Mutating a nanobody against a Bacillales helix-turn-helix regulator

A small alanine on one of the target's helices lies at the heart of this site. The starting nanobody surrounds it with phenylalanine and leucine side chains and reaches its backbone with a tyrosine. The target is a helix-turn-helix transcriptional regulator from Bacillales, or possibly one domain of it, and the binder is a 118-residue VHH. Every structure and binding outcome here comes from computation, with no experimental measurement behind it.

Target sequence: MPLSVPIWNEGRVGSVLRLLLMMEFGTLINACRTRAGFSQEKLAEMLNRSRSCISKFEKNKKTVDAETFFRVLDLTNSKDILFSIASGVDFVTIAQQILQVTGVGG

Starting binder sequence: QVQLVEYGGGSVQAGGYLRLSCVASGSIDNFLFTGWYRQAPGKERELVASIFPGGSTVYADSVKGRFTISRDNAKNTVYLQMNSLKPEDTAVYYCAALDLKSLSKRYWGQGTQVTVSS

Structure prediction before any mutation:
């Protein structure tokens, strides 16, 4: 039986590509942290986690749970992106907009 | 697998109110968000309101001040209180949720009709 095909997945070959793209939560975390001006160490302290854990989240080497992800958005004052997230805008596009708009160097 | 079921649709006069319920199967602990979307005939499905962990909410501009989203974790239920209804609110309303552990798949309910007559 075909599962409901969410807006995010378009087929078997497309599913593999979408899985890779959906693992970009780390890129969004990195963008939000960078815009807020926090080091990985500072964000780790605020989340009661190690810096290594934050680095792994941002490199997509560790899966972030929804509650932790929302905490990152809250701590980095990034709730402005919640409408885009709920509307289905892809996370890479959101991250690019965050970094382009703020002018925080990178 | 998450299943979402909407309740509470119906017909009301303009100025009236309705409350929609979205009941999720199983625990909703790890959803990034749960939200309400609507689709009027001939139009694209649009976000109405969404609720995130910690209670943060977002609303479409067209419903701000009139609609309120809330959740009851004990009942695995998300509500949409719709006040001061207008004919323009006529649509099929859908509940949806995004589950980060399922690789960010979005789950949809079957929809419930809301009709607001002038």
């Amino acid at each position: 039986m075909p599962l409901s095909v969410p807006i995010w997945n378009e087929g078997r070959v497309g599913s593999v590509l979408r899985l890779l793209l959906m693992m970009e939560f780390g890129t969004l975390i990195n963008a939000c942290r960078t815009r807020a001006g926090f080091s990985q160490e500072k964000l780790a302290e605020m989340l009661n986690r190690s810096r290594s854990c934050i680095s792994k989240f941002e490199k997509n080497k560790k899966t972030v749970d929804a509650e932790t992800f929302f905490r990152v958005l809250d701590l980095t004052n990034s709730k402005d992106i919640l409408f885009s997230i709920a509307s289905g805008v892809d996370f890479v596009t959101i991250a690019q907009q965050i970094l382009q708009v703020t002018g925080v160097g990178g | 697998q998450v299943q979402l079921v909407e309740y509470g649709g119906g017909s009301v006069q303009a100025g009236g109110y309705l409350r929609l319920s979205c009941v999720a199967s199983g625990s909703i602990d790890n959803f990034l968000f749960t939200g309400w979307y609507r689709q009027a005939p001939g139009k694209e499905r649009e976000l109405v309101a969404s609720i995130f962990p910690g209670g943060s909410t977002v609303y479409a501009d067209s419903v701000k001040g009139r609609f309120t989203i809330s959740r009851d974790n004990a009942k695995n239920t998300v509500y949409l209180q719709m006040n001061s209804l207008k004919p323009e609110d006529t649509a099929v309303y859908y509940c949806a949720a995004l589950d980060l552990k399922s690789l960010s798949k979005r789950y949809w309910g079957q929809g419930t009709q809301v009709t607001v007559s002038s």

Numbering runs sequentially along each chain, without an antibody scheme. The alanine is the target's A86, and around it lies a largely hydrophobic surface that includes F69, F70, L82, F83 and I85. Each trial makes one mutation in the running best, which is initially the starting design.

Trial 1 changes L to A at position 32 in CDR1, where the leucine rests against the target's F69. Predicted binding is about the same, so the starting design stays. The pose shifts, A32 meets the target's F70 instead, and the binder's S56 gains a hydrogen bond to the target's D74. These new contacts may offset the loss of the larger side chain.

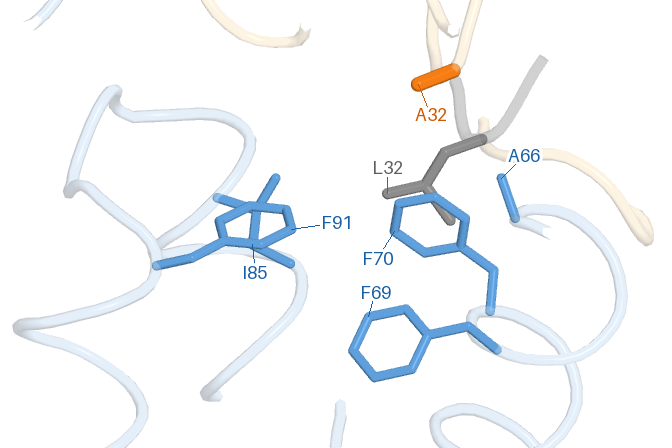
L to A at position 32 near the target's F69, F70 and I85, with the old side chain gray, the new one orange and target residues blue. Only one of the repeated predictions is pictured each time, with dashes for its possible hydrogen bonds; the text goes by what most predictions agree on, which may be fewer bonds.

Trial 2 changes F to S at position 52 in CDR2. The ring lies against the target's F70, L82 and A86. The mutation is predicted to diminish binding sharply and is dropped. No reliable pose emerges, probably because a small polar serine cannot cover this hydrophobic patch.

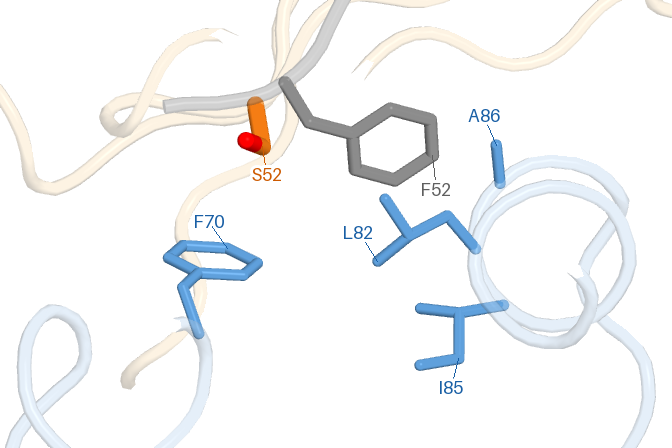
F to S at position 52, with the target's F70, L82, I85 and A86.

Trial 3 changes S to W at position 50, a CDR2 residue that only grazes the target's A86. The modelled interface deteriorates severely, and serine stays. The binder cannot be placed with confidence, which suggests that there is too little room for an indole ring beside A86.

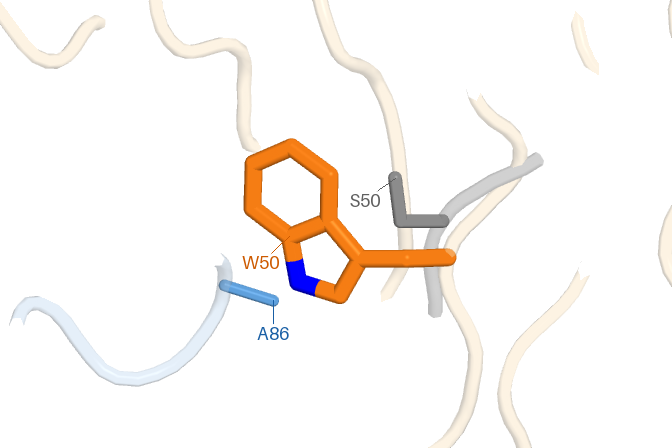
S to W at position 50, beside the target's A86.

Trial 4 changes L to E at position 103 in CDR3, where the leucine brushes the target's L19 and M22. This is predicted to boost binding, and the design becomes the running best. The pose shifts, but E103 makes no consistent contact with the target in this model, so its contacts do not explain the gain.

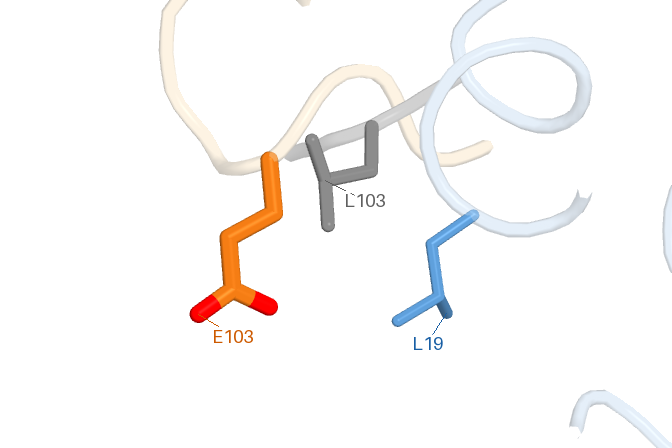
L to E at position 103, with the target's L19.

Trial 5 changes L to M at position 100 in CDR3. In the running best, this leucine contacts the target's F25, D65 and A66. The modelled interface improves, and M100 is carried forward alongside E103. Methionine keeps those partners and also reaches V64 and F69. Its long, flexible, unbranched side chain probably follows this mostly nonpolar surface more closely.

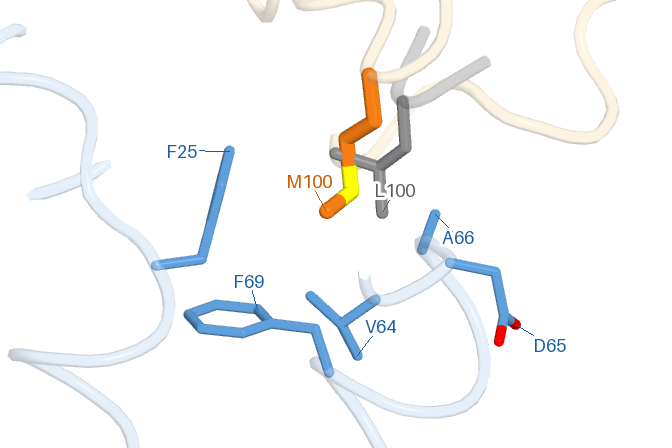
L to M at position 100, among the target's F25, V64, D65, A66 and F69.

Trial 6 changes V to F at position 58 in CDR2, where the valine sits against the target's L82 and F83. A large loss of binding is predicted, so valine remains. F58 keeps F83 but loses L82, and the hydrogen bond from the binder's S56 to the target's K79 disappears. The ring may be too bulky to let this stretch of CDR2 settle against the helix.

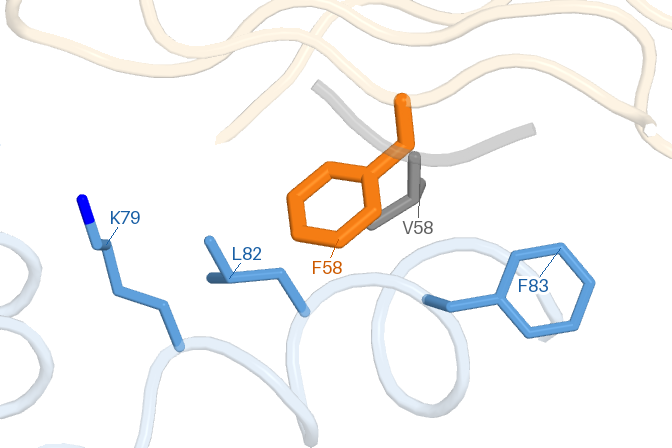
V to F at position 58, with the target's K79, L82 and F83.

Trial 7 changes S to I at position 50, again replacing the serine that lightly touches the target's A86. The modelled interface deteriorates greatly, and the mutation is discarded. I50 makes fuller contact with A86, and the binder's L32 and R106 pick up the target's I85 and W8. However, the binder's N30 loses its hydrogen bond to the A66 backbone, P53 leaves F70, and S56 lets go of K79. Taken with the tryptophan result, this suggests that bulk here displaces the surrounding loops.

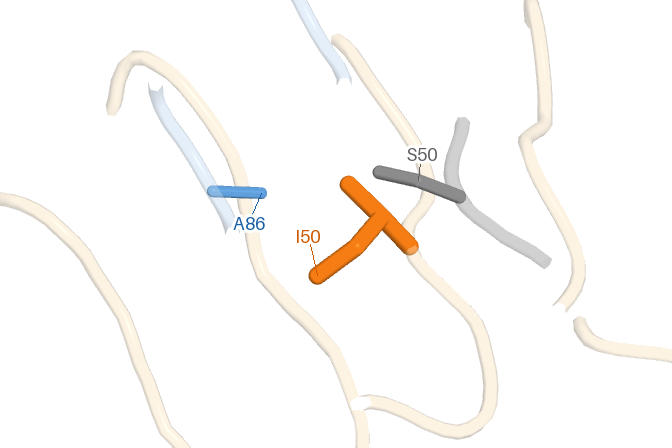
S to I at position 50, next to the target's A86.

Trial 8 changes K to Y at position 101, a CDR3 lysine with no regular partner on the target. Predicted binding holds level, and the running best stands. Y101 just reaches the target's T63. The binder's N30 gains contact with D65 while its S104 loses F25, an exchange that seems roughly even.

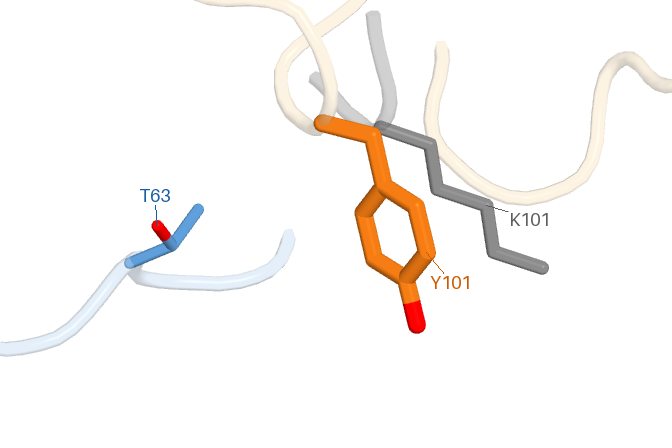
K to Y at position 101 near the target's T63, with the old binder laid onto the new pose.

Trial 9 changes K to R at position 105, another CDR3 lysine without a lasting target contact. The modelled interface neither improves nor deteriorates, so lysine stays. Although the pose shifts, arginine preserves the charge and likewise finds no stable partner.

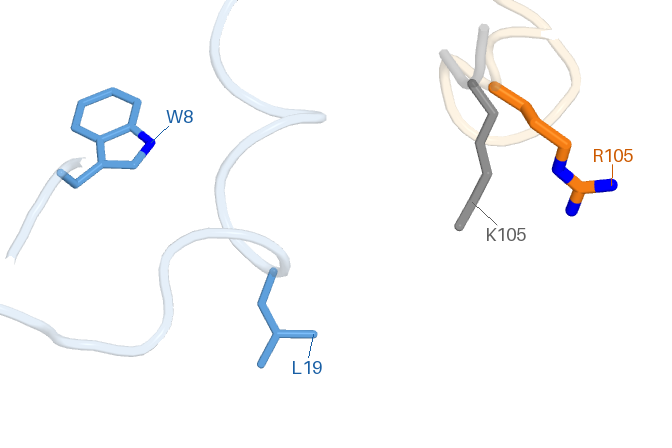
K to R at position 105, with the target's W8 and L19.

Trial 10 changes F to I at position 52, whose ring contacts the target's F70 and L82 in the running best. This is predicted to diminish binding greatly and is not kept. I52 holds F70 but misses L82. The binder also loses the hydrogen bonds from N30 to the A66 backbone and from S56 to K79, along with the contact of P53 with F70. Since neither serine nor isoleucine substitutes, the position probably needs the reach and flat face of a ring as well as hydrophobicity.

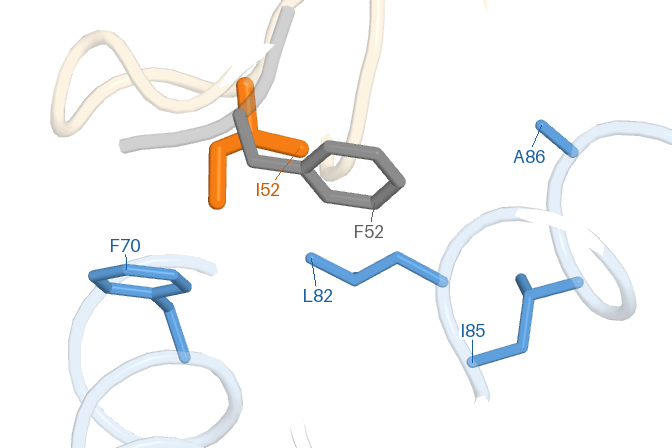
F to I at position 52, among the target's F70, L82, I85 and A86.

Trial 11 changes Y to I at position 59 in CDR2, which has only glancing contact with the target's F83. Little changes in predicted binding, and tyrosine is retained. I59 meets F83 just as faintly, consistent with a position at the edge of the interface.

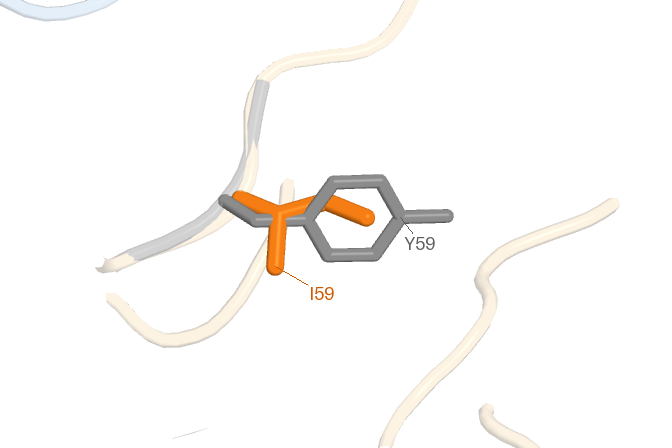
Y to I at position 59, with the old binder laid onto the new pose and no target residue near enough to draw.

Trial 12 changes P to F at position 53 in CDR2, where the proline lies against the target's F70. The mutation is predicted to boost binding and joins M100 and E103 in the running best. F53 keeps F70 and extends to A66 and E67, while the binder's neighbouring F52 gains the target's I85. The ring likely covers helix surface that the compact proline leaves open.

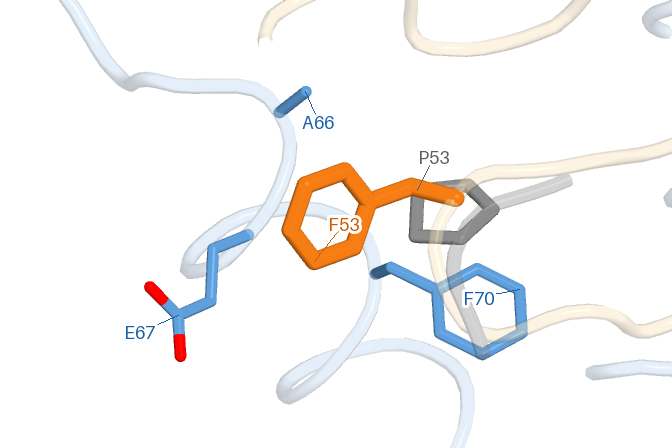
P to F at position 53 by the target's A66, E67 and F70, with the old binder laid onto the new pose.

Trial 13 changes Y to F at position 59, taking the hydroxyl from the residue that skims the target's F83. The modelled interface is about as good as before, and the mutation is set aside. The pose shifts, yet the contact with F83 remains marginal. As with isoleucine, the identity of this side chain seems to matter little.

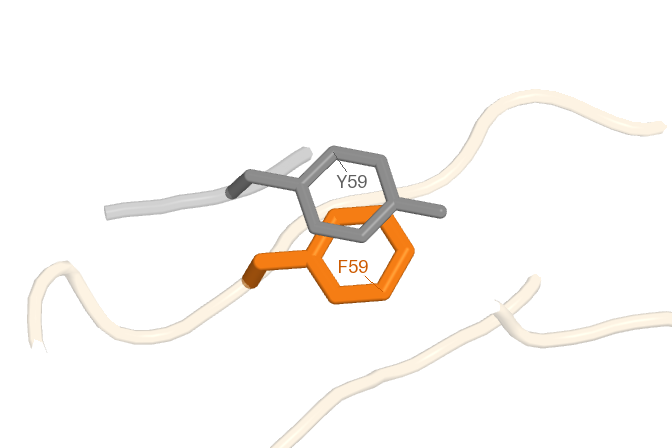
Y to F at position 59, with no target residue close enough to be drawn.

Trial 14 changes M to Q at position 100, where methionine spans the target's F25, V64, D65, A66 and F69. The modelled interface deteriorates, so methionine stays. In a shifted pose, Q100 touches only A66 and forms a hydrogen bond to its backbone. The binder's L32 gains F25 and F70, but its Y37, S56 and S104 lose their packing with A86, F70 and F25, respectively. Glutamine is about as long as methionine, so its polar amide is the likely mismatch, and the new hydrogen bond apparently cannot repay the lost nonpolar contact.

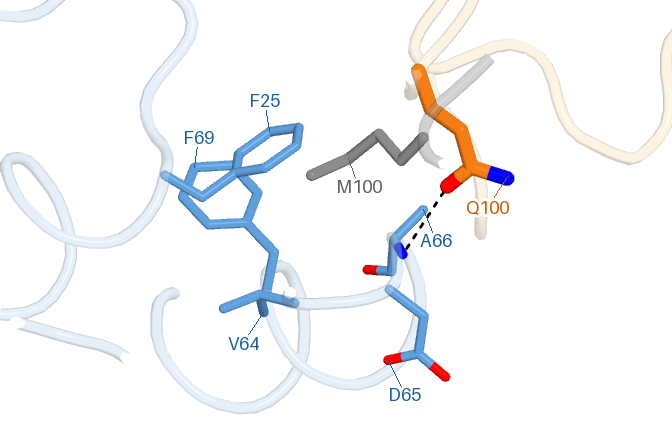
M to Q at position 100, with the target's F25, V64, D65, A66 and F69.

Trial 15 changes F to Y at position 53, whose ring covers the target's A66, E67 and F70. Binding is predicted to stay much the same, and F53 remains. Despite a shift in pose, Y53 meets the same residues. The shared ring probably does the work, with the hydroxyl merely tolerated.

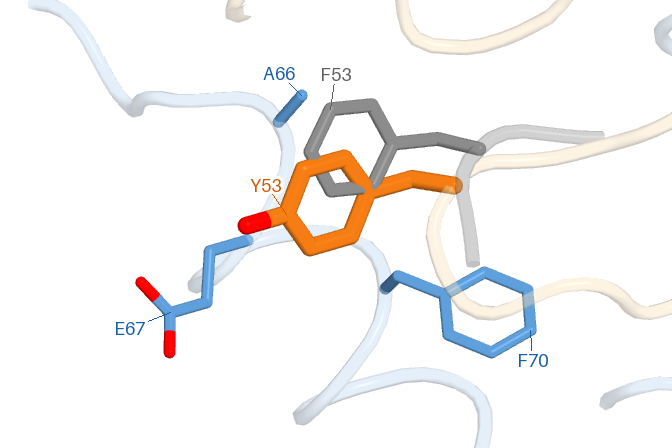
F to Y at position 53, against the target's A66, E67 and F70.

Trial 16 changes E to M at position 103. In the running best, this glutamate now forms a salt bridge with the target's R18. The modelled interface is essentially no better or worse, and glutamate is kept. M103 has no consistent target contact, and the binder's Y37 and S104 lose their packing with A86 and F25. The salt bridge therefore appears to contribute little overall.

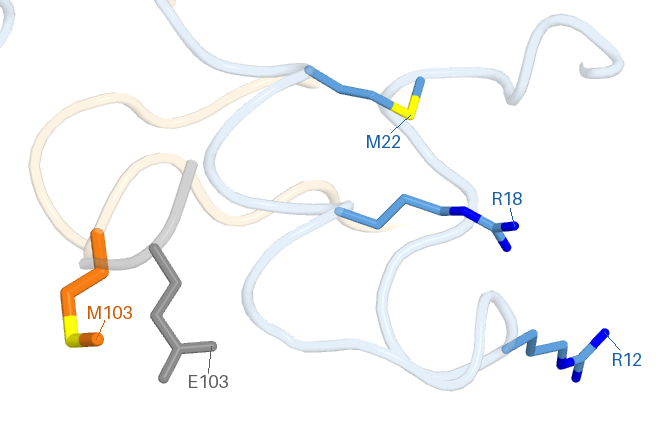
E to M at position 103, with the target's R12, R18 and M22.

Trial 17 changes S to K at position 102, a CDR3 serine that makes no sustained contact with the target. Predicted binding is about unchanged, leaving the running best in place. The pose shifts and K102 grazes the target's T63. The binder's R106 and W108 gain contact with the target's W8, perhaps balancing the loss of packing between Y37 and A86.

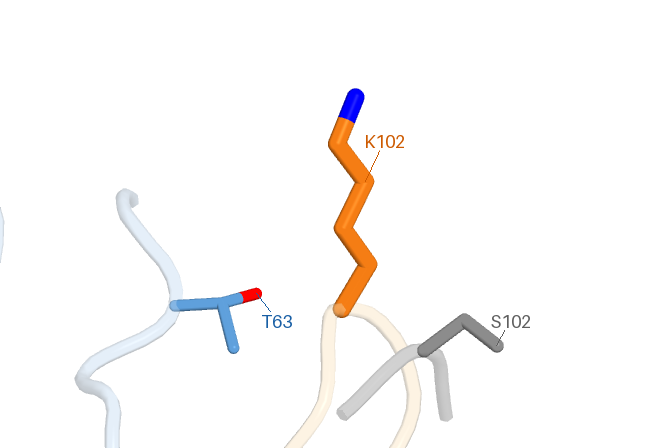
S to K at position 102 near the target's T63, with the old binder laid onto the new pose.

Trial 18 changes E to Q at position 103, removing the charge that pairs with the target's R18. No clear change in binding is predicted, and E103 stays. The pose shifts and Q103 finds no steady partner. Because glutamate, methionine and glutamine fare alike, the gain in trial 4 may owe more to removing leucine than to adding charge or polarity.

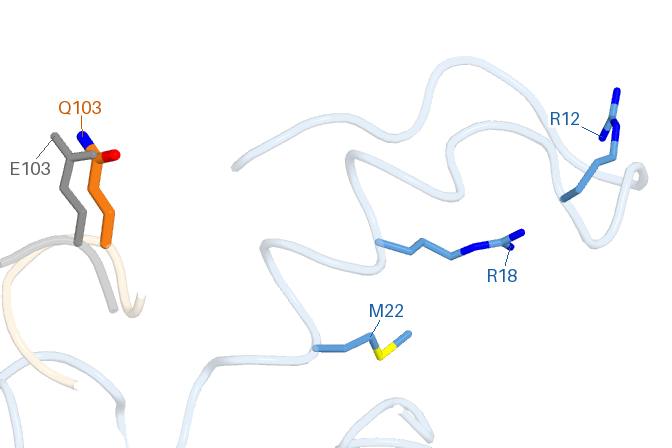
E to Q at position 103, near the target's R12, R18 and M22.

The overall best is the design from trial 12, which carries P to F at position 53, L to M at position 100 and L to E at position 103. Its modelled interface is confidently placed and improves greatly on that of the starting design.

Final binder sequence: QVQLVEYGGGSVQAGGYLRLSCVASGSIDNFLFTGWYRQAPGKERELVASIFFGGSTVYADSVKGRFTISRDNAKNTVYLQMNSLKPEDTAVYYCAALDMKSESKRYWGQGTQVTVSS

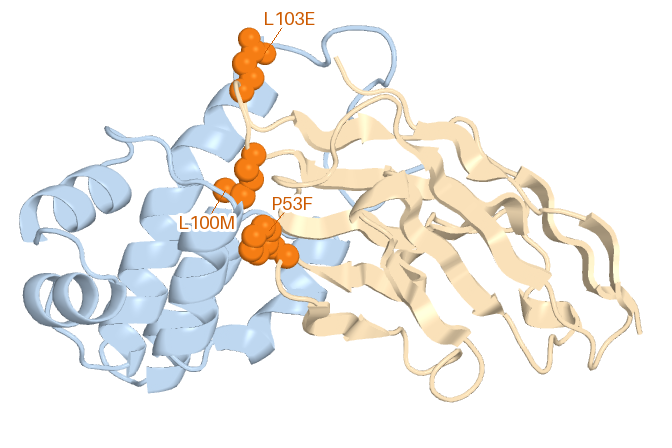
The whole final complex, with the target pale blue, the binder pale orange and the side chains that differ from the start shown as orange spheres.

For this target, the predictions favor hydrophobic side chains matched in size and shape to its helices. The binder does best with phenylalanine at position 52, across the target's F70, L82, I85 and A86, and with phenylalanine or tyrosine at 53, over A66, E67 and F70. Position 100 suits a long, flexible, nonpolar methionine reaching from F25 to F69. Compact residues are favored at 50, with serine beside A86, and at 58, with valine against L82 and F83. The binder's F33, Y37 and L47 also gather around A86, and its N30 and S56 form hydrogen bonds to the A66 backbone and K79, though none of these is tested by mutation.

Binder positions 32, 59, 101, 102 and 105 tolerate the substitutions tried without a predicted gain, and position 103 does not appear to need its salt bridge. The predictions argue against bulk at 50 or 58, loss of the ring at 52, a polar amide at 100 and a return to leucine at 103.